The target was Immunity protein 42 from Bacteroidales, possibly a single domain of it.

Target sequence: MIIGDPYKFAFWIDIVPEWNDDDSTWINGIFCLCINGKIYPCVATSTLNSEIPILLDGWYRYSMPCENEVLFQASKMDAVKNLLEITFPANGSEDYRYKLSTPTIEDNDVYSFVLDHNDEVRILVVTASYDNNSLEIDETKIDEITIRKSEMRSMISELDSFYQRMISNKQQCD

Starting binder sequence: NRLDRYALVILAYMPGLSEEEIKKILAAFRRYRAENPSLGPGNYRDALDLLKEAVKEIEKEDR

Predicted structure:
């Protein structure tokens, strides 16, 4: 299932029955970000009833997307560097108000953020690895897309509806 | 800590878990993490495996 426009921004979400035992509490499948026709991360198994709740909780807890004109207008390199420091600071408290990526996505060296300014959201993604507690950022590994805020909100609502249906179907299979 | 928070969010979104069951699962999860200190607070993949074991432990108990 694709939520959104895979040539702009989308969630790719599929339950893979072959990856799941009939009795398992956990639902394994595909959960990826599609940005400018590319898939992030490439080929990873996700636990859907962990990744999706974490995204939704962050979205509602911080009333996302969060406004930031300075980072919305910054270069992609400057925006990513600052967002990584806000989200995963070397010292101080983590602040997840801009974090779009979920933990399995991050375990595959992909970090993604969302900012709002006026009626638009800026979505950034970077592929990067930590080296000696420091992230090395290669500008050629940064991608971005701007979409309407209403489009993003509709996609989150559709993701939430998908999760509710997924959980409801699992309970019916007692 | 971040891993405890993720665990709580995951469990809160699961249908059919009482508040008491969530507390028992979190207690087992924290015990498993204490028994595996080499995993560290930032290793989500291993933490998720420990959460899955904690859920299985509580599912096996007659209550």
């Amino acid at each position: 299932m694709i939520i959104g426009d895979p040539y702009k921004f989308a969630f790719w979400i599929d339950i893979v029955p072959e990856w799941n035992d009939d009795d398992s509490t956990w639902i394994n499948g595909i959960f990826c970000l599609c940005i400018n026709g590319k898939i992030y991360p490439c080929v990873a198994t996700s636990t859907l009833n962990s990744e999706i709740p974490i995204l939704l909780d962050g979205w509602y807890r911080y009333s996302m997307p969060c406004e930031n004109e300075v980072l919305f207008q910054a270069s992609k390199m400057d925006a990513v560097k600052n967002l990584l420091e806000i989200t995963f600071p070397a010292n101080g408290s983590e602040d997840y108000r801009y974090k779009l990526s979920t933990p399995t996505i991050e375990d595959n060296d992909v970090y993604s953020f969302v900012l709002d300014h006026n009626d638009e959201v800026r979505i950034l993604v970077v592929t990067a690895s930590y080296d000696n507690n420091s992230l090395e950022i290669d500008e050629t590994k940064i991608d971005e897309i701007t979409i309407r805020k209403s489009e993003m909100r509709s996609m989150i609502s559709e993701l939430d509806s998908f999760y509710q249906r997924m959980i409801s179907n699992k309970q019916q299979c007692d | 800590n971040r891993l405890d928070r993720y665990a709580l969010v995951i469990l809160a979104y699961m249908p059919g878990l009482s508040e008491e069951e969530i507390k028992k699962i979190l207690a087992a999860f924290r015990r498993y993490r204490a028994e595996n200190p080499s995993l560290g607070p930032g290793n989500y993949r291993d933490a998720l495996d420990l959460l899955k074991e904690a859920v299985k432990e509580i599912e096996k108990e007659d209550r």

Binding was never measured; every structure and effect described here was computed by prediction.

## Step 1: R5A + I10L

The R5A + I10L variant was predicted to bind far less strongly than the starting design, and could not be placed reliably on the target. In the binder's first helix, Arg5 had sat near the like-charged target Arg61, while Ile10 had rested against target Trp26, Ser50 and Ile54. Any relief of charge repulsion was apparently outweighed. Leucine branches differently from isoleucine and may have fitted poorly, but the two swaps were not separated.

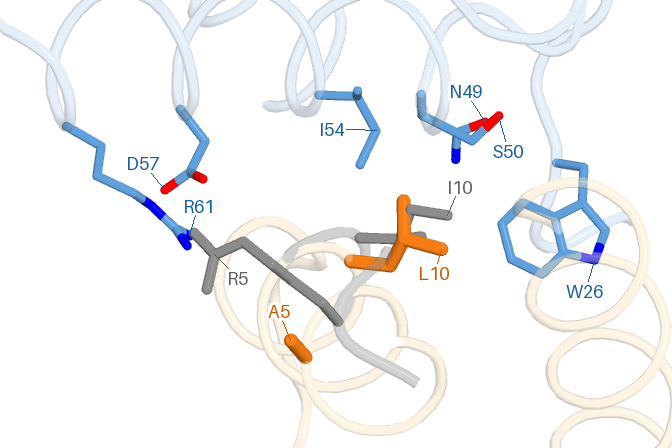
R5A + I10L near target Trp26, Ser50, Ile54 and Arg61, with old side chains gray, new ones orange and target residues blue. Only one of the repeated predictions is pictured each time, with dashes for its possible hydrogen bonds; the text follows the consensus of the predictions, so the two can differ.

## Step 2: Y44W + D62E

Following Y44W + D62E, the target was predicted to be bound better than by the starting design, and this variant became the running best. Tyr44, in the binder's fourth helix, had hydrogen-bonded to target Ser50 and Glu51 and lain against Ile54 and Pro103. Trp44 gave up those bonds, kept the nonpolar contacts and made a backbone hydrogen bond to target Asp107. Binder Tyr6 also reached target Tyr96.

The larger ring may have covered the nonpolar surface better. Binder position 62 made no lasting contact with either side chain, although its contribution was not isolated.

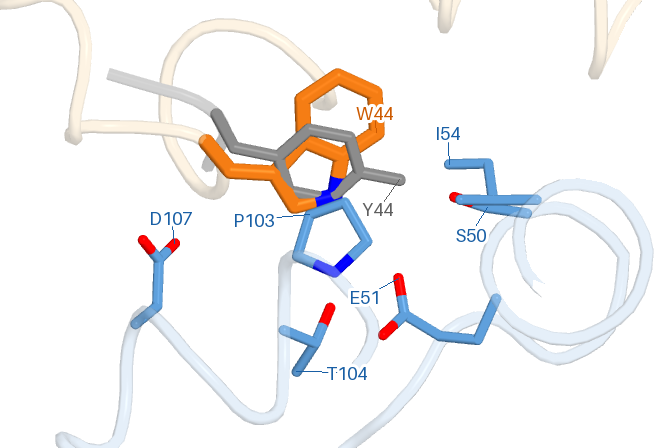
Y44W with target Ser50, Glu51, Ile54, Pro103 and Asp107.

## Step 3: R2Q + N43M

With R2Q + N43M, the complex was expected to form far less readily, and no dependable binding arrangement emerged. Binder Arg2 had formed a salt bridge with target Glu94 and both hydrogen-bonded to and leaned on Tyr96. Asn43, in a binder loop, had only grazed target Asp107. Neutral glutamine cannot form a salt bridge, and methionine offers little to an aspartate, so either swap could have contributed.

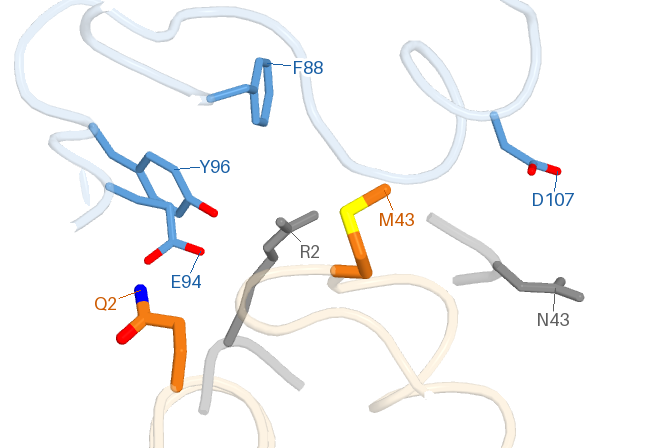
R2Q + N43M with target Phe88, Glu94, Tyr96 and Asp107.

## Step 4: Y6N

The Y6N variant was modelled as binding far less strongly than the running best. Tyr6, in the binder's first helix, had lain against target Ile54, Tyr96 and Pro103, whereas Asn6 held no consistent contact. Binder Arg2 also stopped resting on target Tyr96, and binder Tyr13 on target Tyr163. A short polar amide probably could not replace a broad ring on this largely nonpolar patch.

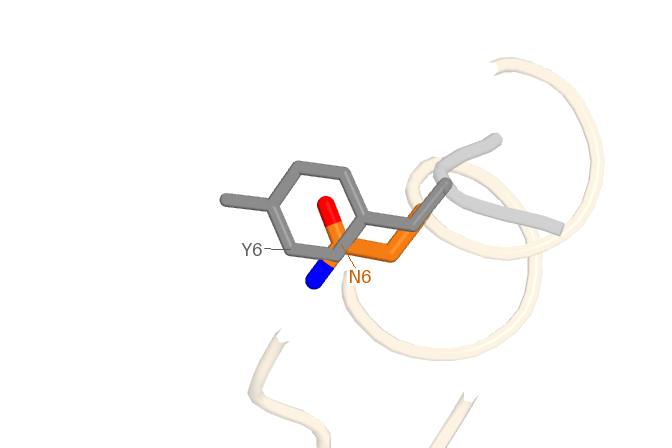
Y6N, with the old binder laid onto the new pose and no target residue close enough to draw.

## Step 5: K52I + E59D

After K52I + E59D, predicted binding was far worse than for the running best, and the binder's position on the target was uncertain. Both residues lay in the binder's fourth helix. Lys52 had touched target Trp26 and Thr47 and hydrogen-bonded to the latter, while Glu59 had hydrogen-bonded to target Thr25. An isoleucine side chain cannot hydrogen-bond, and aspartate has less reach than glutamate. Either change might have loosened this edge of the interface.

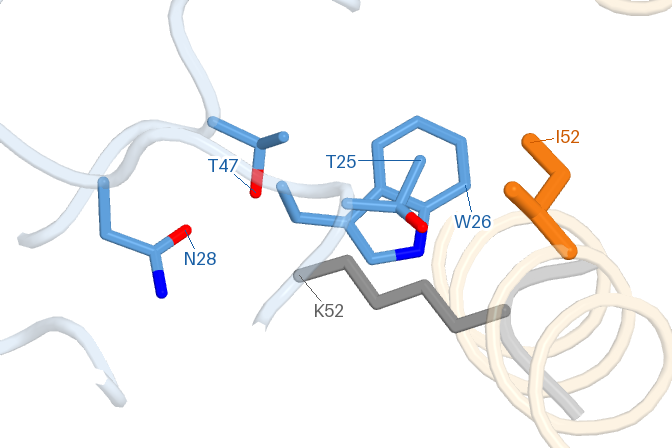
K52I, with the variant laid onto the earlier design's pose, near target Thr25, Trp26, Asn28 and Thr47.

## Step 6: V9I

With V9I, the complex was expected to form about as readily as before, and the swap was not kept. Val9, in the binder's first helix, had touched target Pro53 and Asp57. Ile9 retained both and also reached target Ile54. The site seemed to have room for an extra methylene group without rewarding it.

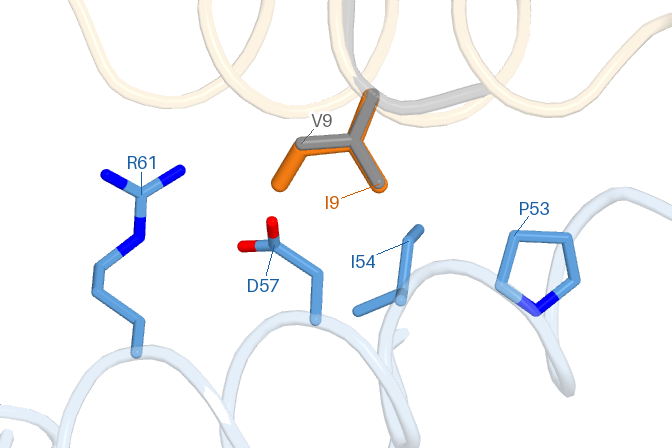
V9I with target Pro53, Ile54, Asp57 and Arg61.

## Step 7: I10V

The I10V variant was predicted to bind about as strongly as the running best and was not carried forward. Like isoleucine, binder Val10 nestled against target Trp26, Ser50 and Ile54, and binder Trp44 gained a hydrogen bond to target Ser50. Both valine and isoleucine are nonpolar and branch at the beta carbon, which may explain why they served equally well.

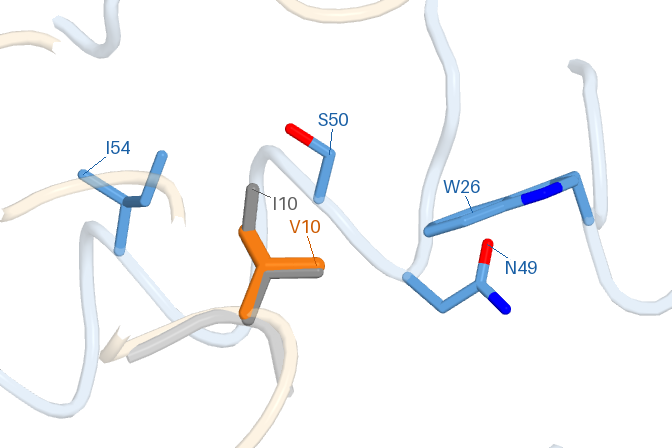
I10V with target Trp26, Asn49, Ser50 and Ile54.

## Step 8: N43K

Following N43K, the target was predicted to be bound better, and the variant became the running best, with Y44W + D62E retained. Where binder Asn43 had only brushed target Asp107, Lys43 lay along that residue and hydrogen-bonded to its backbone. The gain came despite binder Tyr6 losing touch with target Tyr96. Lysine's length probably let it span the gap from the loop, and its positive charge may have suited the neighborhood of target Asp107 and Asp109, although no salt bridge was seen.

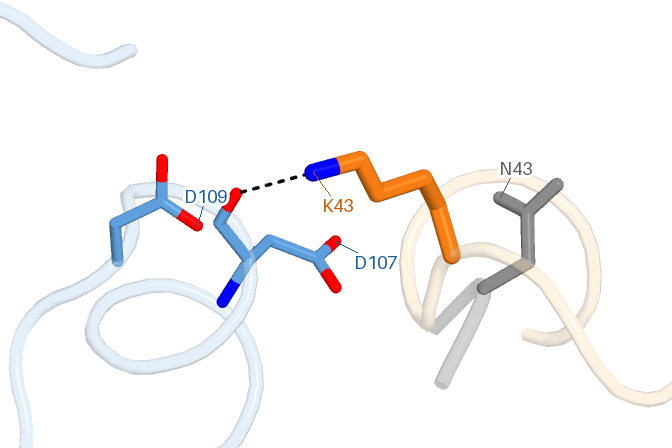
N43K with target Asp107 and Asp109.

## Step 9: Y6N + V9I

With Y6N + V9I, the complex was expected to form far less readily, and no trustworthy placement was found. Binder Tyr6 had covered target Ile54 and Pro103, and binder Val9 had met target Pro53 and Asp57. On the previous running best, V9I alone had been neutral and Y6N alone very damaging, so loss of the ring was the likely cause.

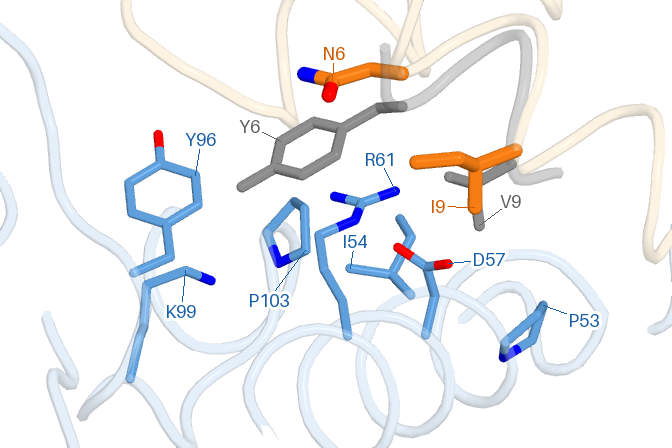
Y6N + V9I with target Pro53, Ile54, Asp57, Tyr96 and Pro103.

## Step 10: V9I

The V9I variant, now carrying Lys43, was predicted to bind about as strongly as the running best. Binder Ile9 again added target Ile54 to the contacts that valine made with Pro53 and Asp57. As in step 6, the added contact brought no clear benefit, and Val9 stayed.

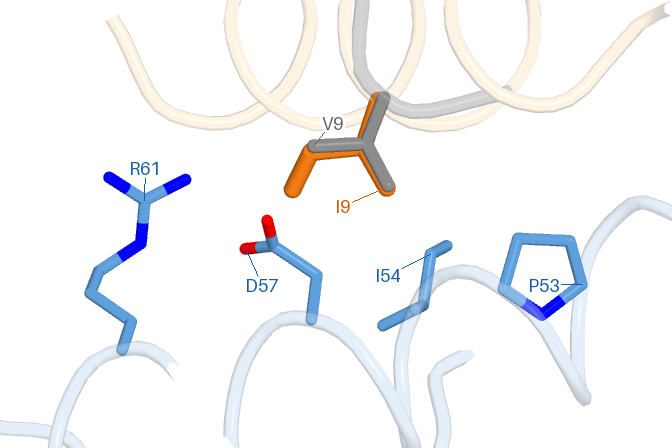
V9I in the Lys43 binder, with target Pro53, Ile54, Asp57 and Arg61.

## Step 11: R45A

After R45A, the target was predicted to be bound about as well as by the running best, and the swap was not adopted. Arg45, in the binder's fourth helix, had made a backbone hydrogen bond to target Asp107, and Ala45 did the same. Because that bond did not need the arginine side chain, shortening it apparently cost little. Binder Arg5 lost its contact with target Tyr96 without evident penalty.

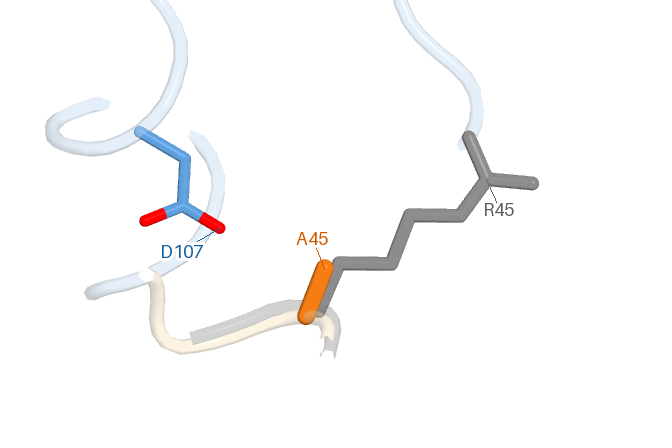
R45A with target Asp107.

## Step 12: Y6N

With Y6N alone in the Lys43 binder, the complex was expected to form far less readily. Binder Tyr6 had spanned target Ile54 and Pro103, but Asn6 reached only Ile54. Binder Val9 picked up a contact with target Ile54, while binder Lys52 no longer rested on target Thr47. Together with steps 4 and 9, this suggested that the patch needed more nonpolar surface than asparagine could supply.

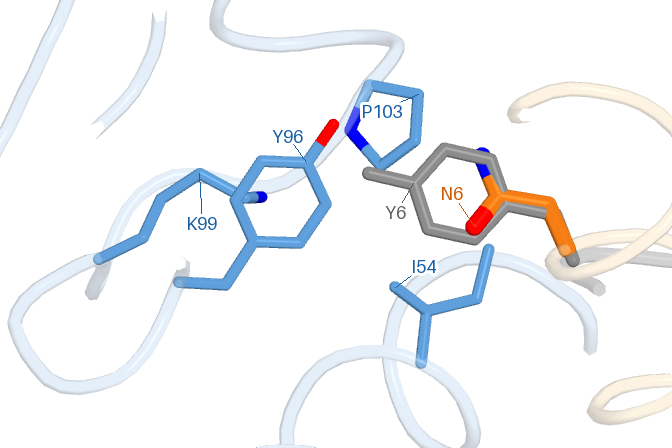
Y6N with target Ile54, Tyr96, Lys99 and Pro103.

## Step 13: I10A + K43R

The I10A + K43R variant was modelled as binding far less strongly than the running best. Binder Ala10 kept target Ser50 but lost Trp26 and Ile54, and binder Arg43 did not maintain lysine's hold on target Asp107. Elsewhere, binder Tyr13, Leu48 and Lys52 lost nonpolar contacts with target Leu56, Ser50 and Thr47, respectively. New contacts from binder Arg2 to target Phe88 and binder Val9 to target Ile54 did not compensate.

Alanine was probably too small for its site, and positive charge alone did not preserve the contact at position 43. The loss could not be divided between the swaps.

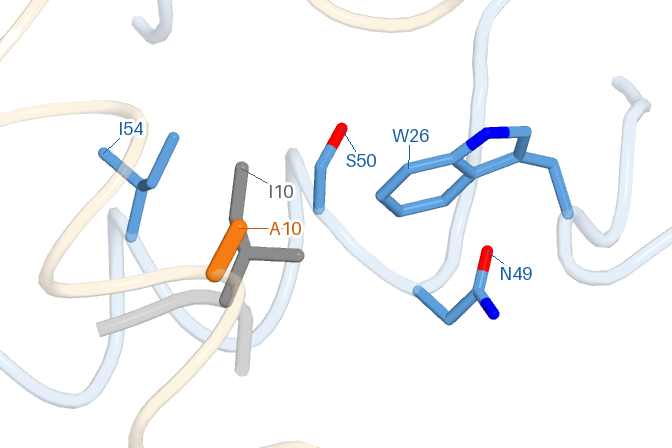
I10A with target Trp26, Asn49, Ser50 and Ile54.

## Step 14: M14V

Following M14V, the target was predicted to be bound worse than by the running best. Met14, in the loop after the binder's first helix, had touched target Thr25 and Trp26, whereas Val14 reached only Thr25. Binder Leu51 also lost target Trp26, and binder Tyr13 lost target Leu56, although binder Val9 gained target Ile54 and binder Trp44 hydrogen-bonded to target Ser50. Methionine's long, flexible side chain seemed better able to help enclose the target's tryptophan ring.

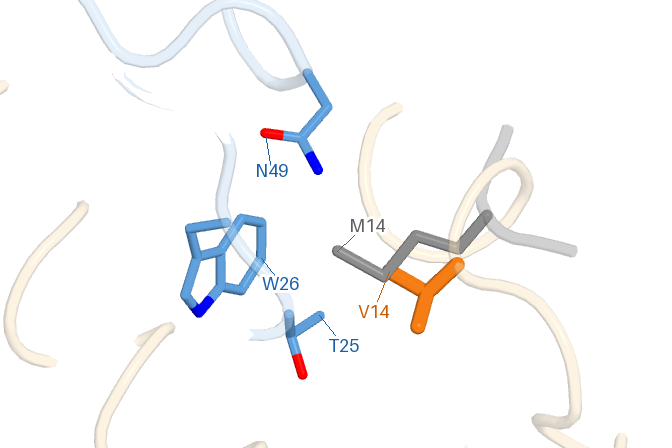
M14V with target Thr25, Trp26 and Asn49.

## Step 15: I10E + K43R

With I10E + K43R, the complex was expected to form far less readily, and the binder could not be positioned with any certainty. Glutamate put a charge where binder Ile10 had sat among target Trp26, Ser50 and Ile54, and burying it there would probably be costly. Arginine again replaced the binder lysine that had engaged target Asp107. Since K43R was never tested alone, its share of the loss remained unknown.

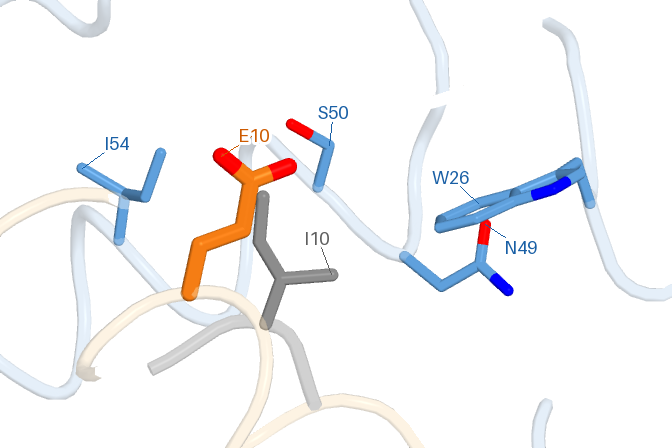
I10E, with the variant laid onto the earlier design's pose, near target Trp26, Asn49, Ser50 and Ile54.

## Step 16: K56A

The K56A variant was predicted to bind about as strongly as the running best and was not retained. Neither lysine nor alanine at this position in the binder's fourth helix touched the target consistently, which fitted the neutral outcome. Binder Leu51 lost contact with target Trp26 at no apparent cost, so the same loss in step 14 may have mattered little.

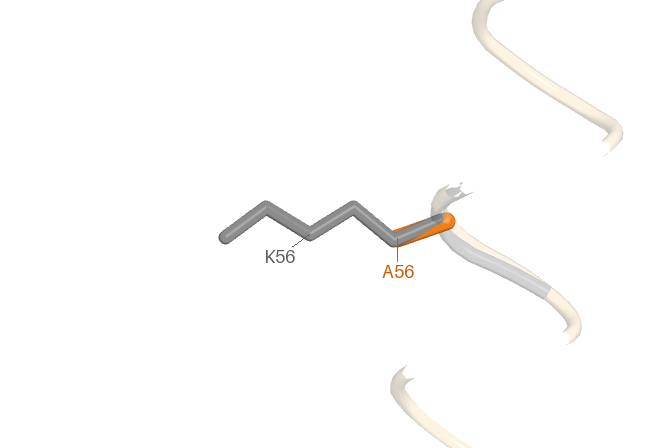
K56A, with no target residue close enough to draw.

## Step 17: R5N

After R5N, predicted binding was about as good as for the running best, which stayed unchanged. Binder Arg5 had leaned on target Tyr96, whereas Asn5 found no regular partner. That contact therefore appeared dispensable. The result hinted that I10L had mattered more than R5A in step 1, though both the replacement and the surrounding design differed here.

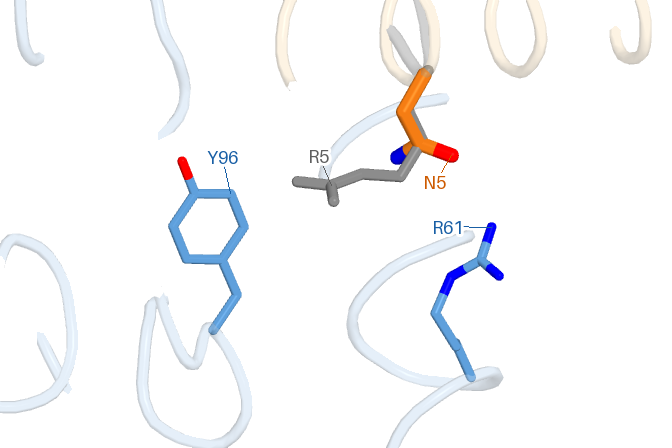
R5N with target Arg61 and Tyr96.

## Step 18: W44K

With W44K, the complex was expected to form far less readily. Binder Trp44 had rested on target Pro103 and made a backbone hydrogen bond to Asp107, but Lys44 only skimmed Asp107. New contacts from binder Arg2 to target Glu94 and binder Tyr6 to target Tyr96 did not make up the difference. A slender, charged side chain was probably a poor substitute for a ring over the proline.

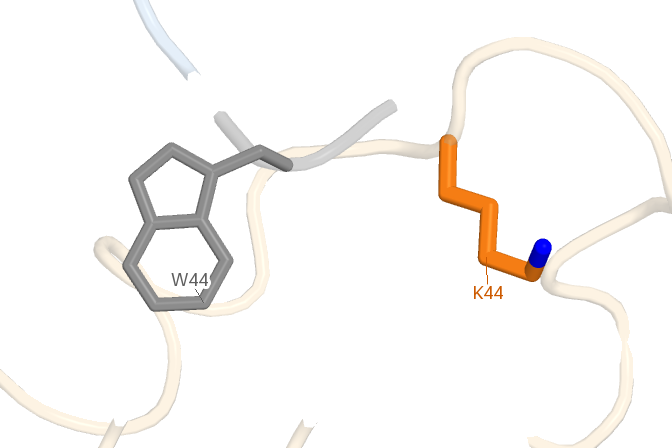
W44K, with the old binder laid onto the new pose and no target residue close enough to draw.

## Step 19: R2H + W44E

The R2H + W44E variant was predicted to bind less strongly than the running best and was not kept. Binder His2 stayed against target Tyr96, but a hydrogen bond to the backbone of target Glu94 replaced the salt bridge. Binder Glu44 still touched target Pro103, and it met and hydrogen-bonded to Tyr96. However, it lost the bond to target Asp107 and sat near the like-charged Glu106.

The surrounding contacts shifted too. Binder Arg5 traded target Tyr96 for a salt bridge with Asp57, binder Tyr6 and Arg45 gained target Tyr96 and Pro103, and binder Val9 and Tyr13 lost target Pro53 and Leu56. The new interactions may have made the drop milder than with W44K, but neither swap was isolated.

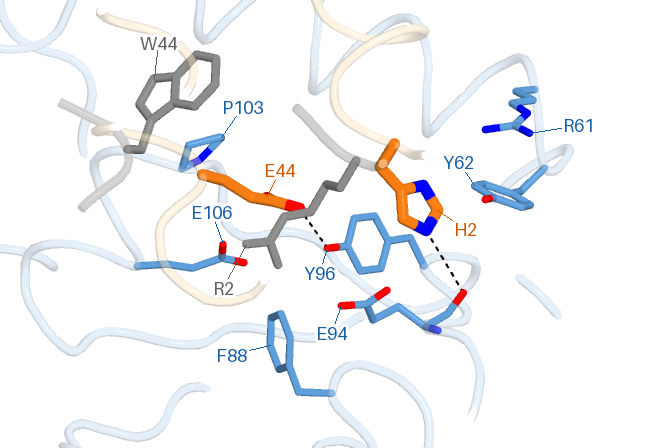
R2H + W44E with target Phe88, Glu94, Tyr96, Pro103 and Glu106.

## What the predictions favored

The best design overall came from step 8 and carried N43K + Y44W + D62E. It was predicted to bind better than the starting design, with a confidently modelled interface.

Final binder sequence: NRLDRYALVILAYMPGLSEEEIKKILAAFRRYRAENPSLGPGKWRDALDLLKEAVKEIEKEER

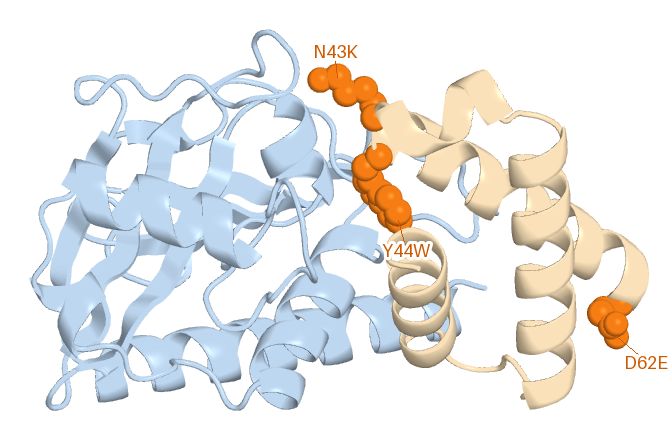
The whole final complex, with the target pale blue, the binder pale orange and the side chains changed by N43K + Y44W + D62E as orange spheres.

The predictions favored nonpolar coverage of the target surface around Trp26, Ile54 and Pro103. On the binder, this meant tyrosine at position 6, isoleucine or valine at 9 and 10, methionine at 14 and an aromatic ring at 44, where the best design had tryptophan. Binder Tyr13 against target Pro53, Leu56 and Tyr163, Pro15 against target Ile167 and Gln171, and Val55 against target Trp26 extended the interface but were never varied.

Around this core, the predictions favored long polar side chains, most clearly binder Lys43 reaching target Asp107. Binder Arg2 paired with target Glu94, Lys52 with target Thr47 and Glu59 with target Thr25 also seemed worth keeping, though each was changed only alongside another swap. Binder positions 5, 45 and 56 tolerated smaller residues without gain.

The clearest changes to avoid were asparagine at binder position 6, valine at 14 and lysine at 44. Leucine, alanine or glutamate at 10, arginine at 43 and glutamate at 44 were also suspect, on the weaker evidence of paired swaps.